User: The target is the chloroplast ATP synthase epsilon chain of Euglena gracilis: MTLDVSIIIPERVFWEKRVEEIILPTLSGQMGVLKDHIPILTGLDIGIILVRQKSSSDWTSLVVTGGFALINSNNVTILVNEAEFGSEINVEQAQISYNSSKHALEMNKDIKRKFELTLNLKKARARFQVTQLKK

The starting binder is a nanobody: EVQLVESGGRLVRTGGSLRLSCAASGDILSDFDMGWFRQAPGKEREVVAEISWDGGKTWHADFVKGRFTISRDNAKNTVYLQMNSLKPEDTAVYYCAALLRLADRLFLIHWGQGTQVTVSS

Co-folded model of the target and the binder:
């Protein structure tokens, strides 16, 4: 029937709901979860979480910055460093941040900074992509 | 606002080749994964091919595998569909679209008006 989803950041439980489906940005690729999924503990990449609640054709979107997901007995516990609802992201600011992050990585000549700039780009791209899902 | 304009569709004979082009307004095509879709009269729209925003991954539907190739040139802000060994059943309106695929879900963000491809016997 449903999954019990908890999304937790260091400060608090960010979001908690019963949902029909959740899509997770795992380190090995994107993973869809429905009821009665096998137990798994998986790492999460910077990316988009999508959830679909019962009786809704719309998806709730979140951007997360890495962590873990534990799936067991129709409970999905998600521990992430940061979370942000896609609906709260300003599209113009997201576009600007994405373009700035692309430029910063493109112009970077310091190998020590490349990892940081790549993570910044991943986050900025996810934030921009969720603003485009509203169509 | 993003506008996508398809071109290159025309009448060709069975076994012929065509290359479709899709141009975007502005220099924003590299922001999106892109795809080609088609719709024949009386049939549902179907996915033909997809390509990632950076060109690193492509996917082609089984019914065109080995015959069609999607590509992109982000410097020219253009996406292509090379169609070889055309068959009458390839006759359709072909659409270019900006898309986002998350697991098995596909979201269409922008799409064009389409270009007609007709393959004669």

Where does it sit?

Model: Numbering runs sequentially along each chain, not by an antibody scheme. The binder's CDR1 and CDR2 loops meet a helical target surface around Tyr98, Lys102, Arg125 and Phe128. CDR3 reaches from target Gln129 and Leu133 to Trp59 and the strands carrying Glu21, Ile23, Gln30, Ile48 and Leu50. All structures and binding effects here are computed, not measured.

User: Does Ser30Asp/Trp53Asp/Phe107Glu in the binder improve binding, or is it a liability?

Model: It's a predicted liability. Originally, Trp53 rests against target Arg125, and Phe107 against target Leu50, Trp59 and Leu133. The variant has no reliable pose. A carboxylate probably suits that greasy patch poorly, though any of the substitutions could contribute.

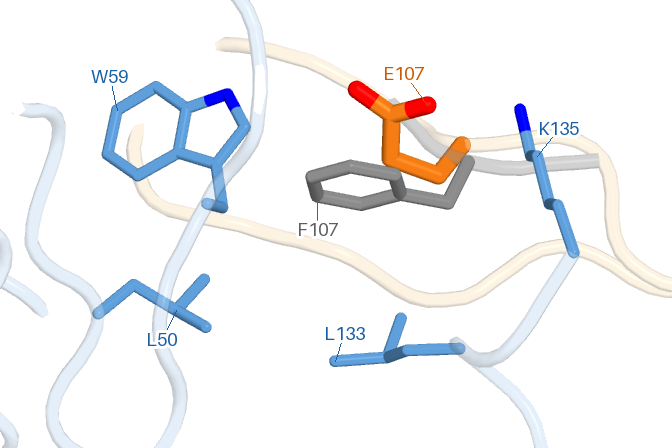
Phe107Glu by target Leu50, Trp59, Leu133 and Lys135, with the old side chain gray, the new orange and target residues blue. Here and below, any dashes link polar atoms that lie close in one sampled model; the description keeps to bonds found in a majority of the models.

User: If Leu100Phe/Phe107Trp were the only difference from the start, would binding remain the same?

Model: No, it is expected to decrease. Binder Leu100 and Phe107 both touch target Leu133, so enlarging both may crowd it, but the variant cannot be placed with confidence.

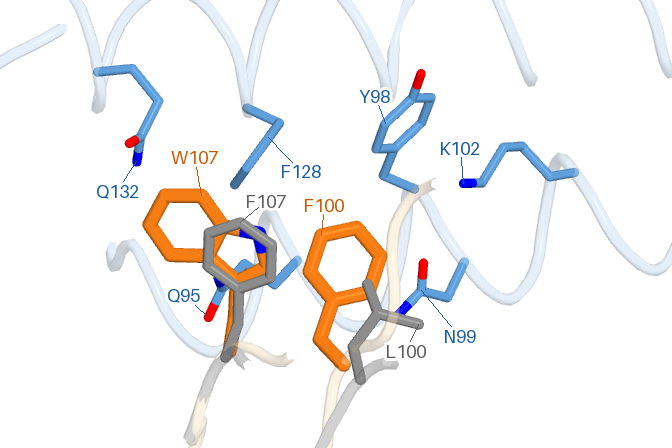
Leu100Phe/Phe107Trp, with the old binder overlaid on the new pose and target Tyr98, Phe128 and Gln132 drawn.

User: Does Asp31Asn/Ala103Ser represent an improvement?

Model: Yes, a predicted improvement, and it becomes the baseline. Asn31 gives up aspartate's salt bridge to target Lys102 but gains backbone hydrogen bonds to target Tyr98, Arg125 and Gln129, while binder Asp27 takes over the bridge. Ser103 stays against target Ile23. A better seated CDR1 may explain the gain, though neither substitution is isolated.

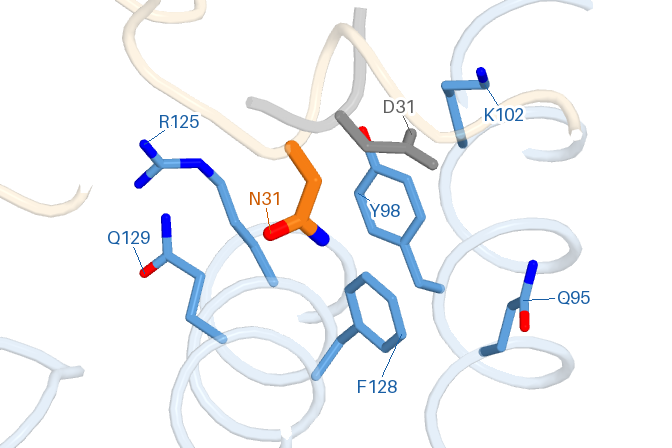
Asp31Asn among target Tyr98, Lys102, Arg125 and Gln129.

User: If we make Asn31Asp/Leu108Asn on that baseline, do we lose affinity?

Model: Yes, predicted affinity falls sharply, and no dependable pose emerges. Reverting Asn31 may undo its hydrogen bonding. Leu108 only grazes target Lys134, but it could matter for the shape of CDR3.

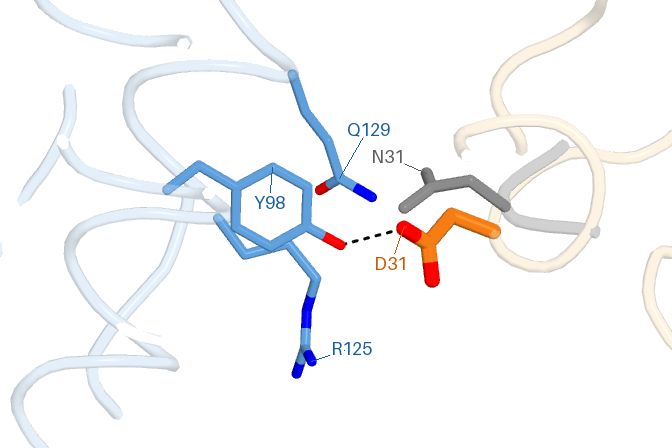
Asn31Asp, with the old binder overlaid on the new pose and target Tyr98, Arg125 and Gln129 drawn.

User: Is Asn31Ile/Phe107Trp predicted to bind more strongly?

Model: No, it appears to bind more weakly, and its placement is uncertain. Isoleucine removes a polar amide beside target Tyr98 and Arg125, while tryptophan adds bulk where Phe107 sits. Either could be responsible.

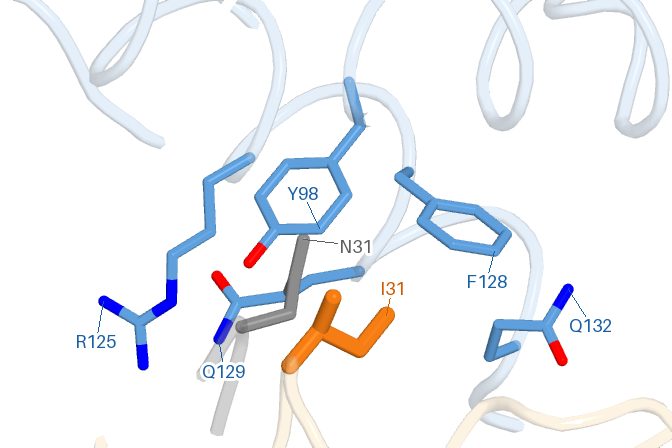
Asn31Ile with target Tyr98, Arg125, Phe128 and Gln129.

User: Does Leu100Phe/Leu106Ile/Leu108Asn help, or is it a liability?

Model: It's a large predicted liability, with no trustworthy pose to explain it. In the baseline, Leu106 has no steady target contact and Leu108 hardly any. Both variants carrying Leu108Asn fare very badly, which hints at a structural role without proving one.

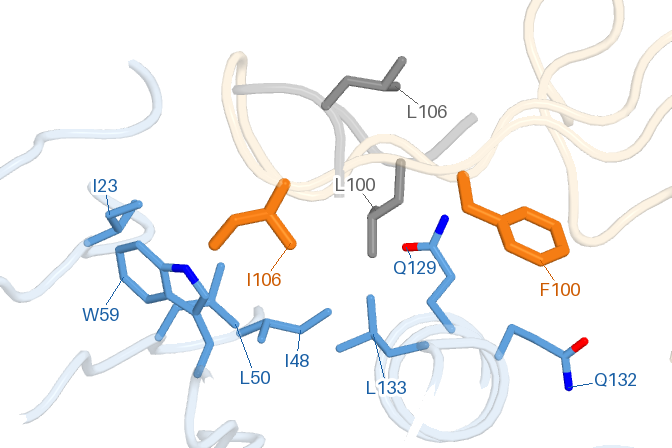
Leu100Phe/Leu106Ile with target Leu50, Trp59, Gln129 and Leu133.

User: With Leu102Phe/Arg105His as the only difference, would binding stay the same?

Model: No, it is predicted to increase greatly, making this the baseline. Leu102 touches target Gln30 and Leu50, and phenylalanine extends that to Ile23 and Ile48. His105 trades arginine's salt bridge with target Glu21 for a hydrogen bond, lies against target Ile23 and Trp59, and removes a positive charge near target Arg52. Fuller hydrophobic coverage and less repulsion may both help.

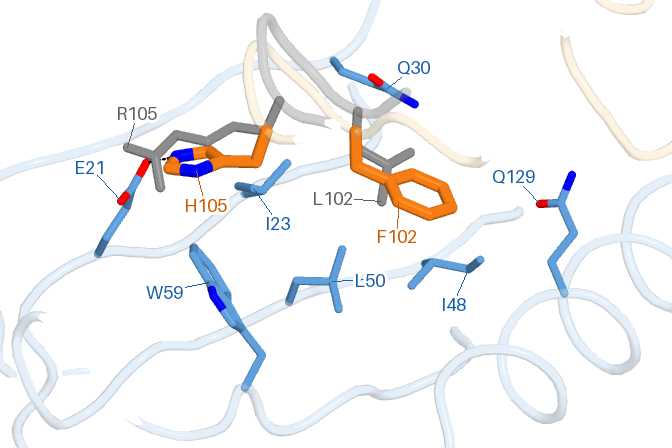
Leu102Phe/Arg105His with target Glu21, Ile23, Ile48, Leu50 and Trp59.

User: Is Ile28Leu/Ser103His an improvement?

Model: No, modelled binding is neither better nor worse, so the baseline stays. Leu28 meets target Gln95, Tyr98 and Phe128 just as isoleucine does. His103 spreads onto target Met31 and Gly32, but the added contact brings no net benefit.

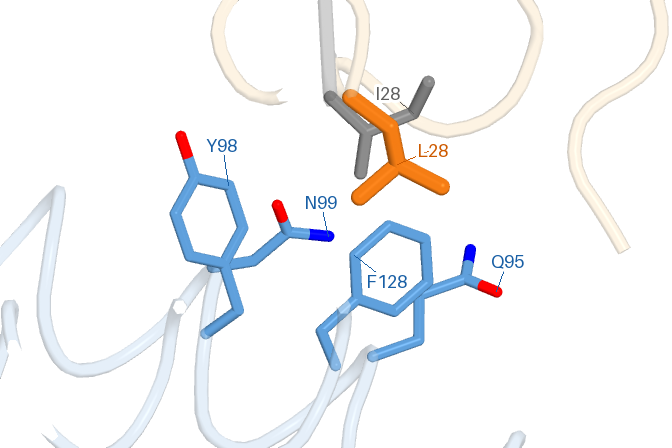
Ile28Leu beside target Gln95, Tyr98, Asn99 and Phe128.

User: Do we lose affinity with Asn31Asp/Arg101Lys?

Model: Probably, though the predicted fall is uncertain. Asp31 forms a salt bridge with target Lys102, while binder Asp27 loses its own and binder Ile28 leaves target Gln95 and Phe128. The two aspartates may compete for one lysine. Either side chain at binder position 101 only brushes target Gln30.

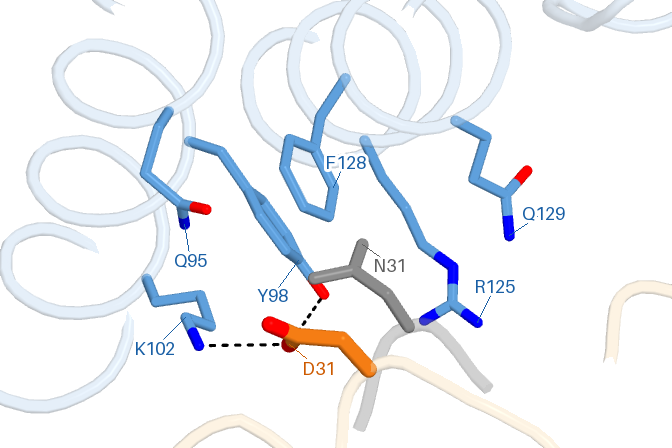
Asn31Asp near target Tyr98, Lys102, Arg125 and Phe128.

User: Is Ser103Leu/His105Tyr predicted to bind more strongly?

Model: No, it appears comparable and is not kept. Tyr105 reproduces histidine's hydrogen bond to target Glu21 and its contacts with Ile23 and Trp59, suggesting that either polar ring serves. Leu103 retains the backbone hydrogen bond to target Gln30, which needs no particular side chain.

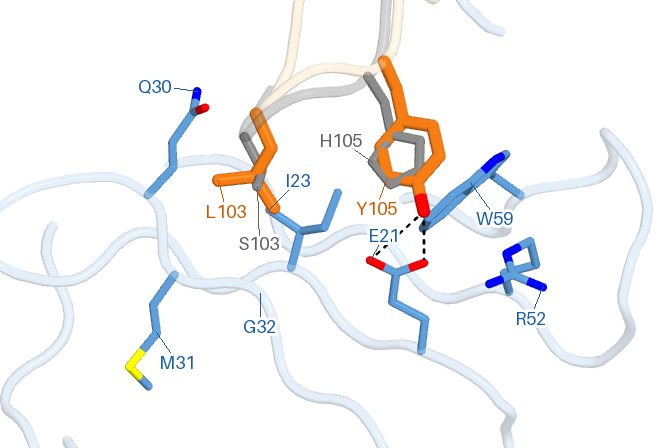
Ser103Leu/His105Tyr with target Glu21, Ile23, Gln30 and Trp59.

User: Does Asn31Trp/Arg101His/Phe102His improve binding or harm it?

Model: It harms predicted binding severely and leaves the pose unresolved. Histidine may be too polar for target Ile23, Ile48 and Leu50, which Phe102 covers, and tryptophan may be too large for Asn31's place beside target Tyr98.

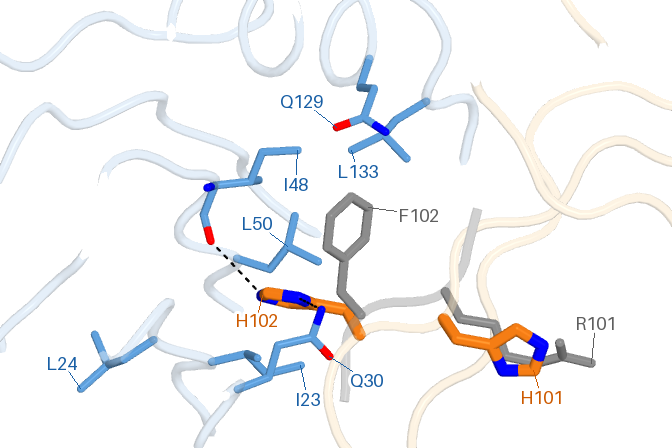
Arg101His/Phe102His with target Ile23, Gln30, Ile48 and Leu50.

User: If only Ser30Tyr/Phe32Ile changed, would binding hold steady?

Model: No, it is expected to drop steeply. Tyr30 touches target Gln129 but loses serine's hydrogen bonds to Tyr98 and Arg125. Ile32 has no steady contact, whereas Phe32 lies against target Phe128 and Gln132. The pose shifts, perhaps because an aromatic anchor is gone, a bulky ring intrudes, or both.

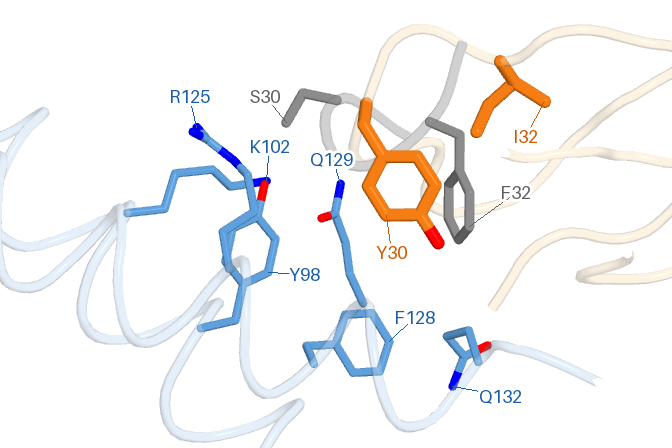
Ser30Tyr/Phe32Ile with target Tyr98, Arg125, Phe128 and Gln132.

User: Does Phe102Tyr/His105Asn represent an improvement?

Model: No, computed binding is about equal, and the baseline stands. Tyr102 keeps phenylalanine's contacts, reaches target Leu133 and hydrogen bonds to target Gln129. The smaller Asn105 loses histidine's bond to target Glu21 and its contact with Trp59. A gain and a loss may cancel.

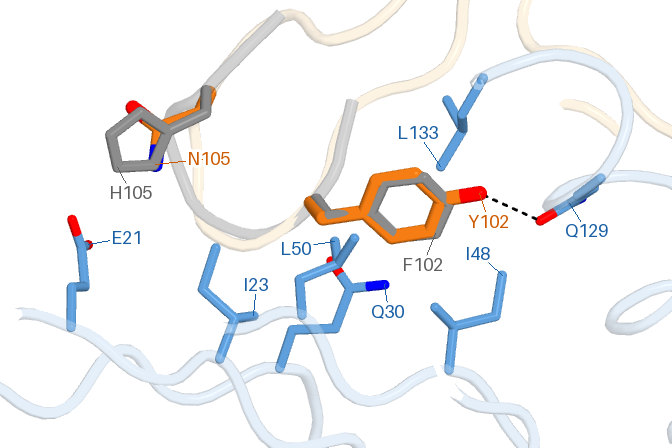
Phe102Tyr/His105Asn with target Glu21, Ile23, Gln129 and Leu133.

User: If we make Asp27Tyr/Ser30Ile/Ser103Thr, do we lose affinity?

Model: No, we gain predicted affinity, and this becomes the baseline. Tyr27 exchanges the salt bridge to target Lys102 for packing against Gln95 and Phe128, contacts that binder Ile28 gives up. Ile30 loses serine's hydrogen bonds, but binder Asn31 gains one to target Arg125. Thr103 moves its packing from target Ile23 to Gln30 and Met31, and binder Arg101 adds a backbone bond to that Gln30. No single substitution can take the credit.

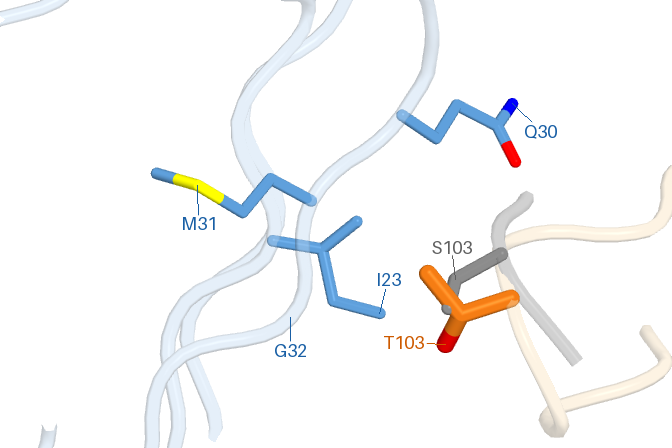
Ser103Thr beside target Ile23, Gln30, Met31 and Gly32.

User: Is Ile30Tyr/Phe102Thr predicted to bind more strongly?

Model: No, it appears far weaker, with no convincing pose. Threonine is probably too small and polar to replace Phe102 across target Ile23, Ile48, Leu50 and Leu133. Ile30 makes little contact, but tyrosine there also features in an earlier steep loss.

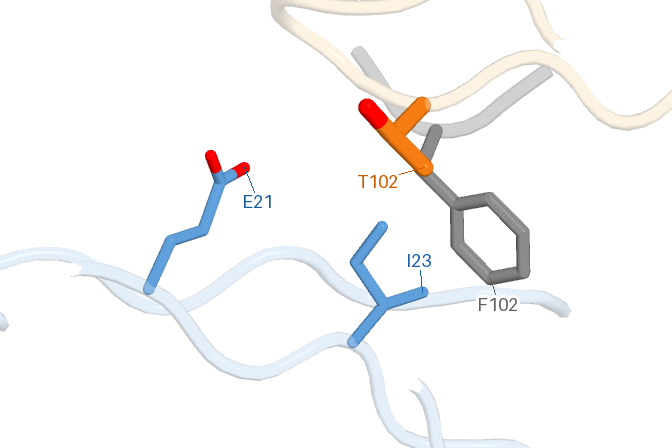
Phe102Thr, with the old binder overlaid on the new pose and target Glu21 and Ile23 drawn.

User: Is Tyr27Asp/Phe32Tyr/Leu100Phe a benefit or a liability?

Model: It's a liability in the predictions. Tyr32 hydrogen bonds to target Gln132, which Phe100 also reaches. However, Asp27 loses tyrosine's packing, and binder Asn31 and Arg101 lose backbone bonds to target Gln129 and Gln30, respectively. Those losses seem to outweigh the additions.

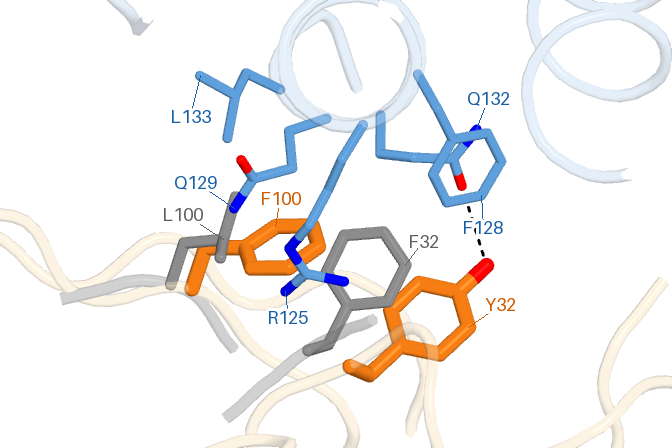
Phe32Tyr/Leu100Phe with target Phe128, Gln129, Gln132 and Leu133.

User: Would binding remain the same with just Tyr27Asp/Asn31Asp?

Model: Yes, it is expected to stay about the same, so the baseline is unchanged. Tyr27's packing disappears, but both aspartates form salt bridges with target Lys102, which may compensate. They can apparently share that lysine in this setting, so competition is no general rule.

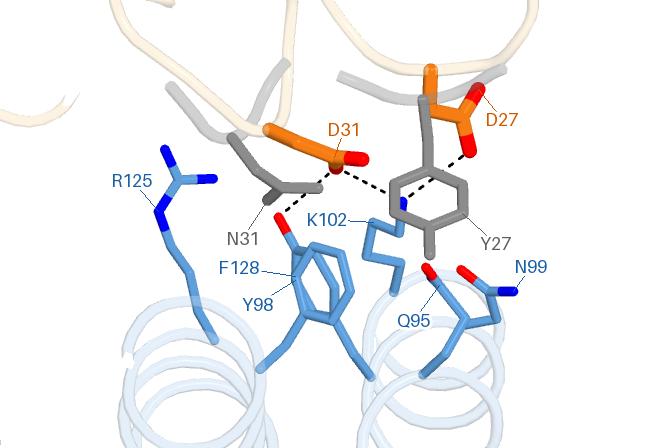
Tyr27Asp/Asn31Asp with target Gln95, Tyr98, Lys102 and Phe128.

User: Does Asn31Tyr/Thr103Gln improve on the baseline?

Model: No, it is a large predicted regression. Tyr31 lies against target Tyr98 and Arg125 but lacks asparagine's side-chain hydrogen bonds to them, and it meets target Phe128 while binder Tyr27 and Phe32 lose that contact. Gln103 keeps the backbone bond to target Gln30, but binder Arg101 loses its own. The larger side chains may displace useful neighbours.

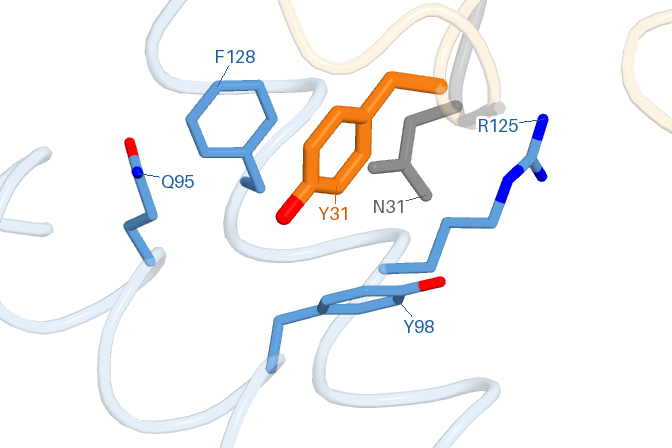
Asn31Tyr among target Gln95, Tyr98, Arg125 and Phe128.

User: Which design is best overall?

Model: It carries Asp27Tyr/Ser30Ile/Asp31Asn/Leu102Phe/Ala103Thr/Arg105His and is predicted to bind far better than the start, with moderate confidence in its interface. Its sequence is: EVQLVESGGRLVRTGGSLRLSCAASGYILINFDMGWFRQAPGKEREVVAEISWDGGKTWHADFVKGRFTISRDNAKNTVYLQMNSLKPEDTAVYYCAALLRFTDHLFLIHWGQGTQVTVSS

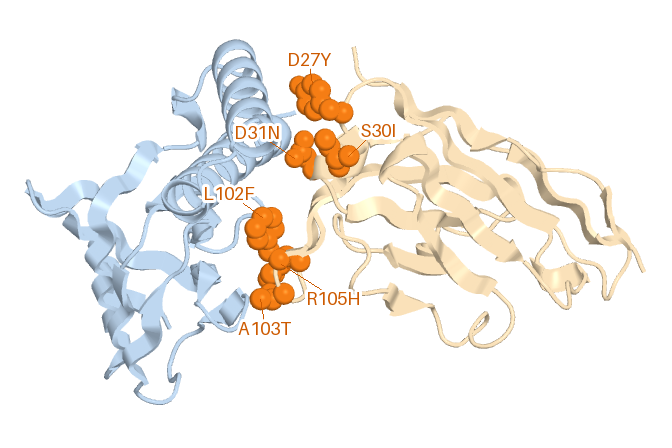
The final complex, with the target pale blue, the binder pale orange and side chains that differ from the start as orange spheres.

User: What does this target want from a binder?

Model: On the strand side, the predictions favor phenylalanine, or perhaps tyrosine, at binder position 102, covering target Ile23, Ile48 and Leu50. At binder 105 they favor a polar ring that hydrogen bonds to target Glu21 and rests on Trp59. Binder 103 holds target Gln30 through its backbone and accepts several side chains. Binder Leu100 and Phe107 complete the hydrophobic contact around target Leu133.

On the helical side, they favor a small polar residue at binder 31, preferably asparagine, with Phe32 against target Phe128 and Trp53 retained against target Arg125. Binder 27 can offer either tyrosine for packing or aspartate for target Lys102.

They disfavor extra bulk at binder 31, 100 and 107, tyrosine at 30, isoleucine at 32, histidine or threonine at 102, acids at 53 and 107, and asparagine at 108. Because every variant combines substitutions, each of these preferences remains an inference.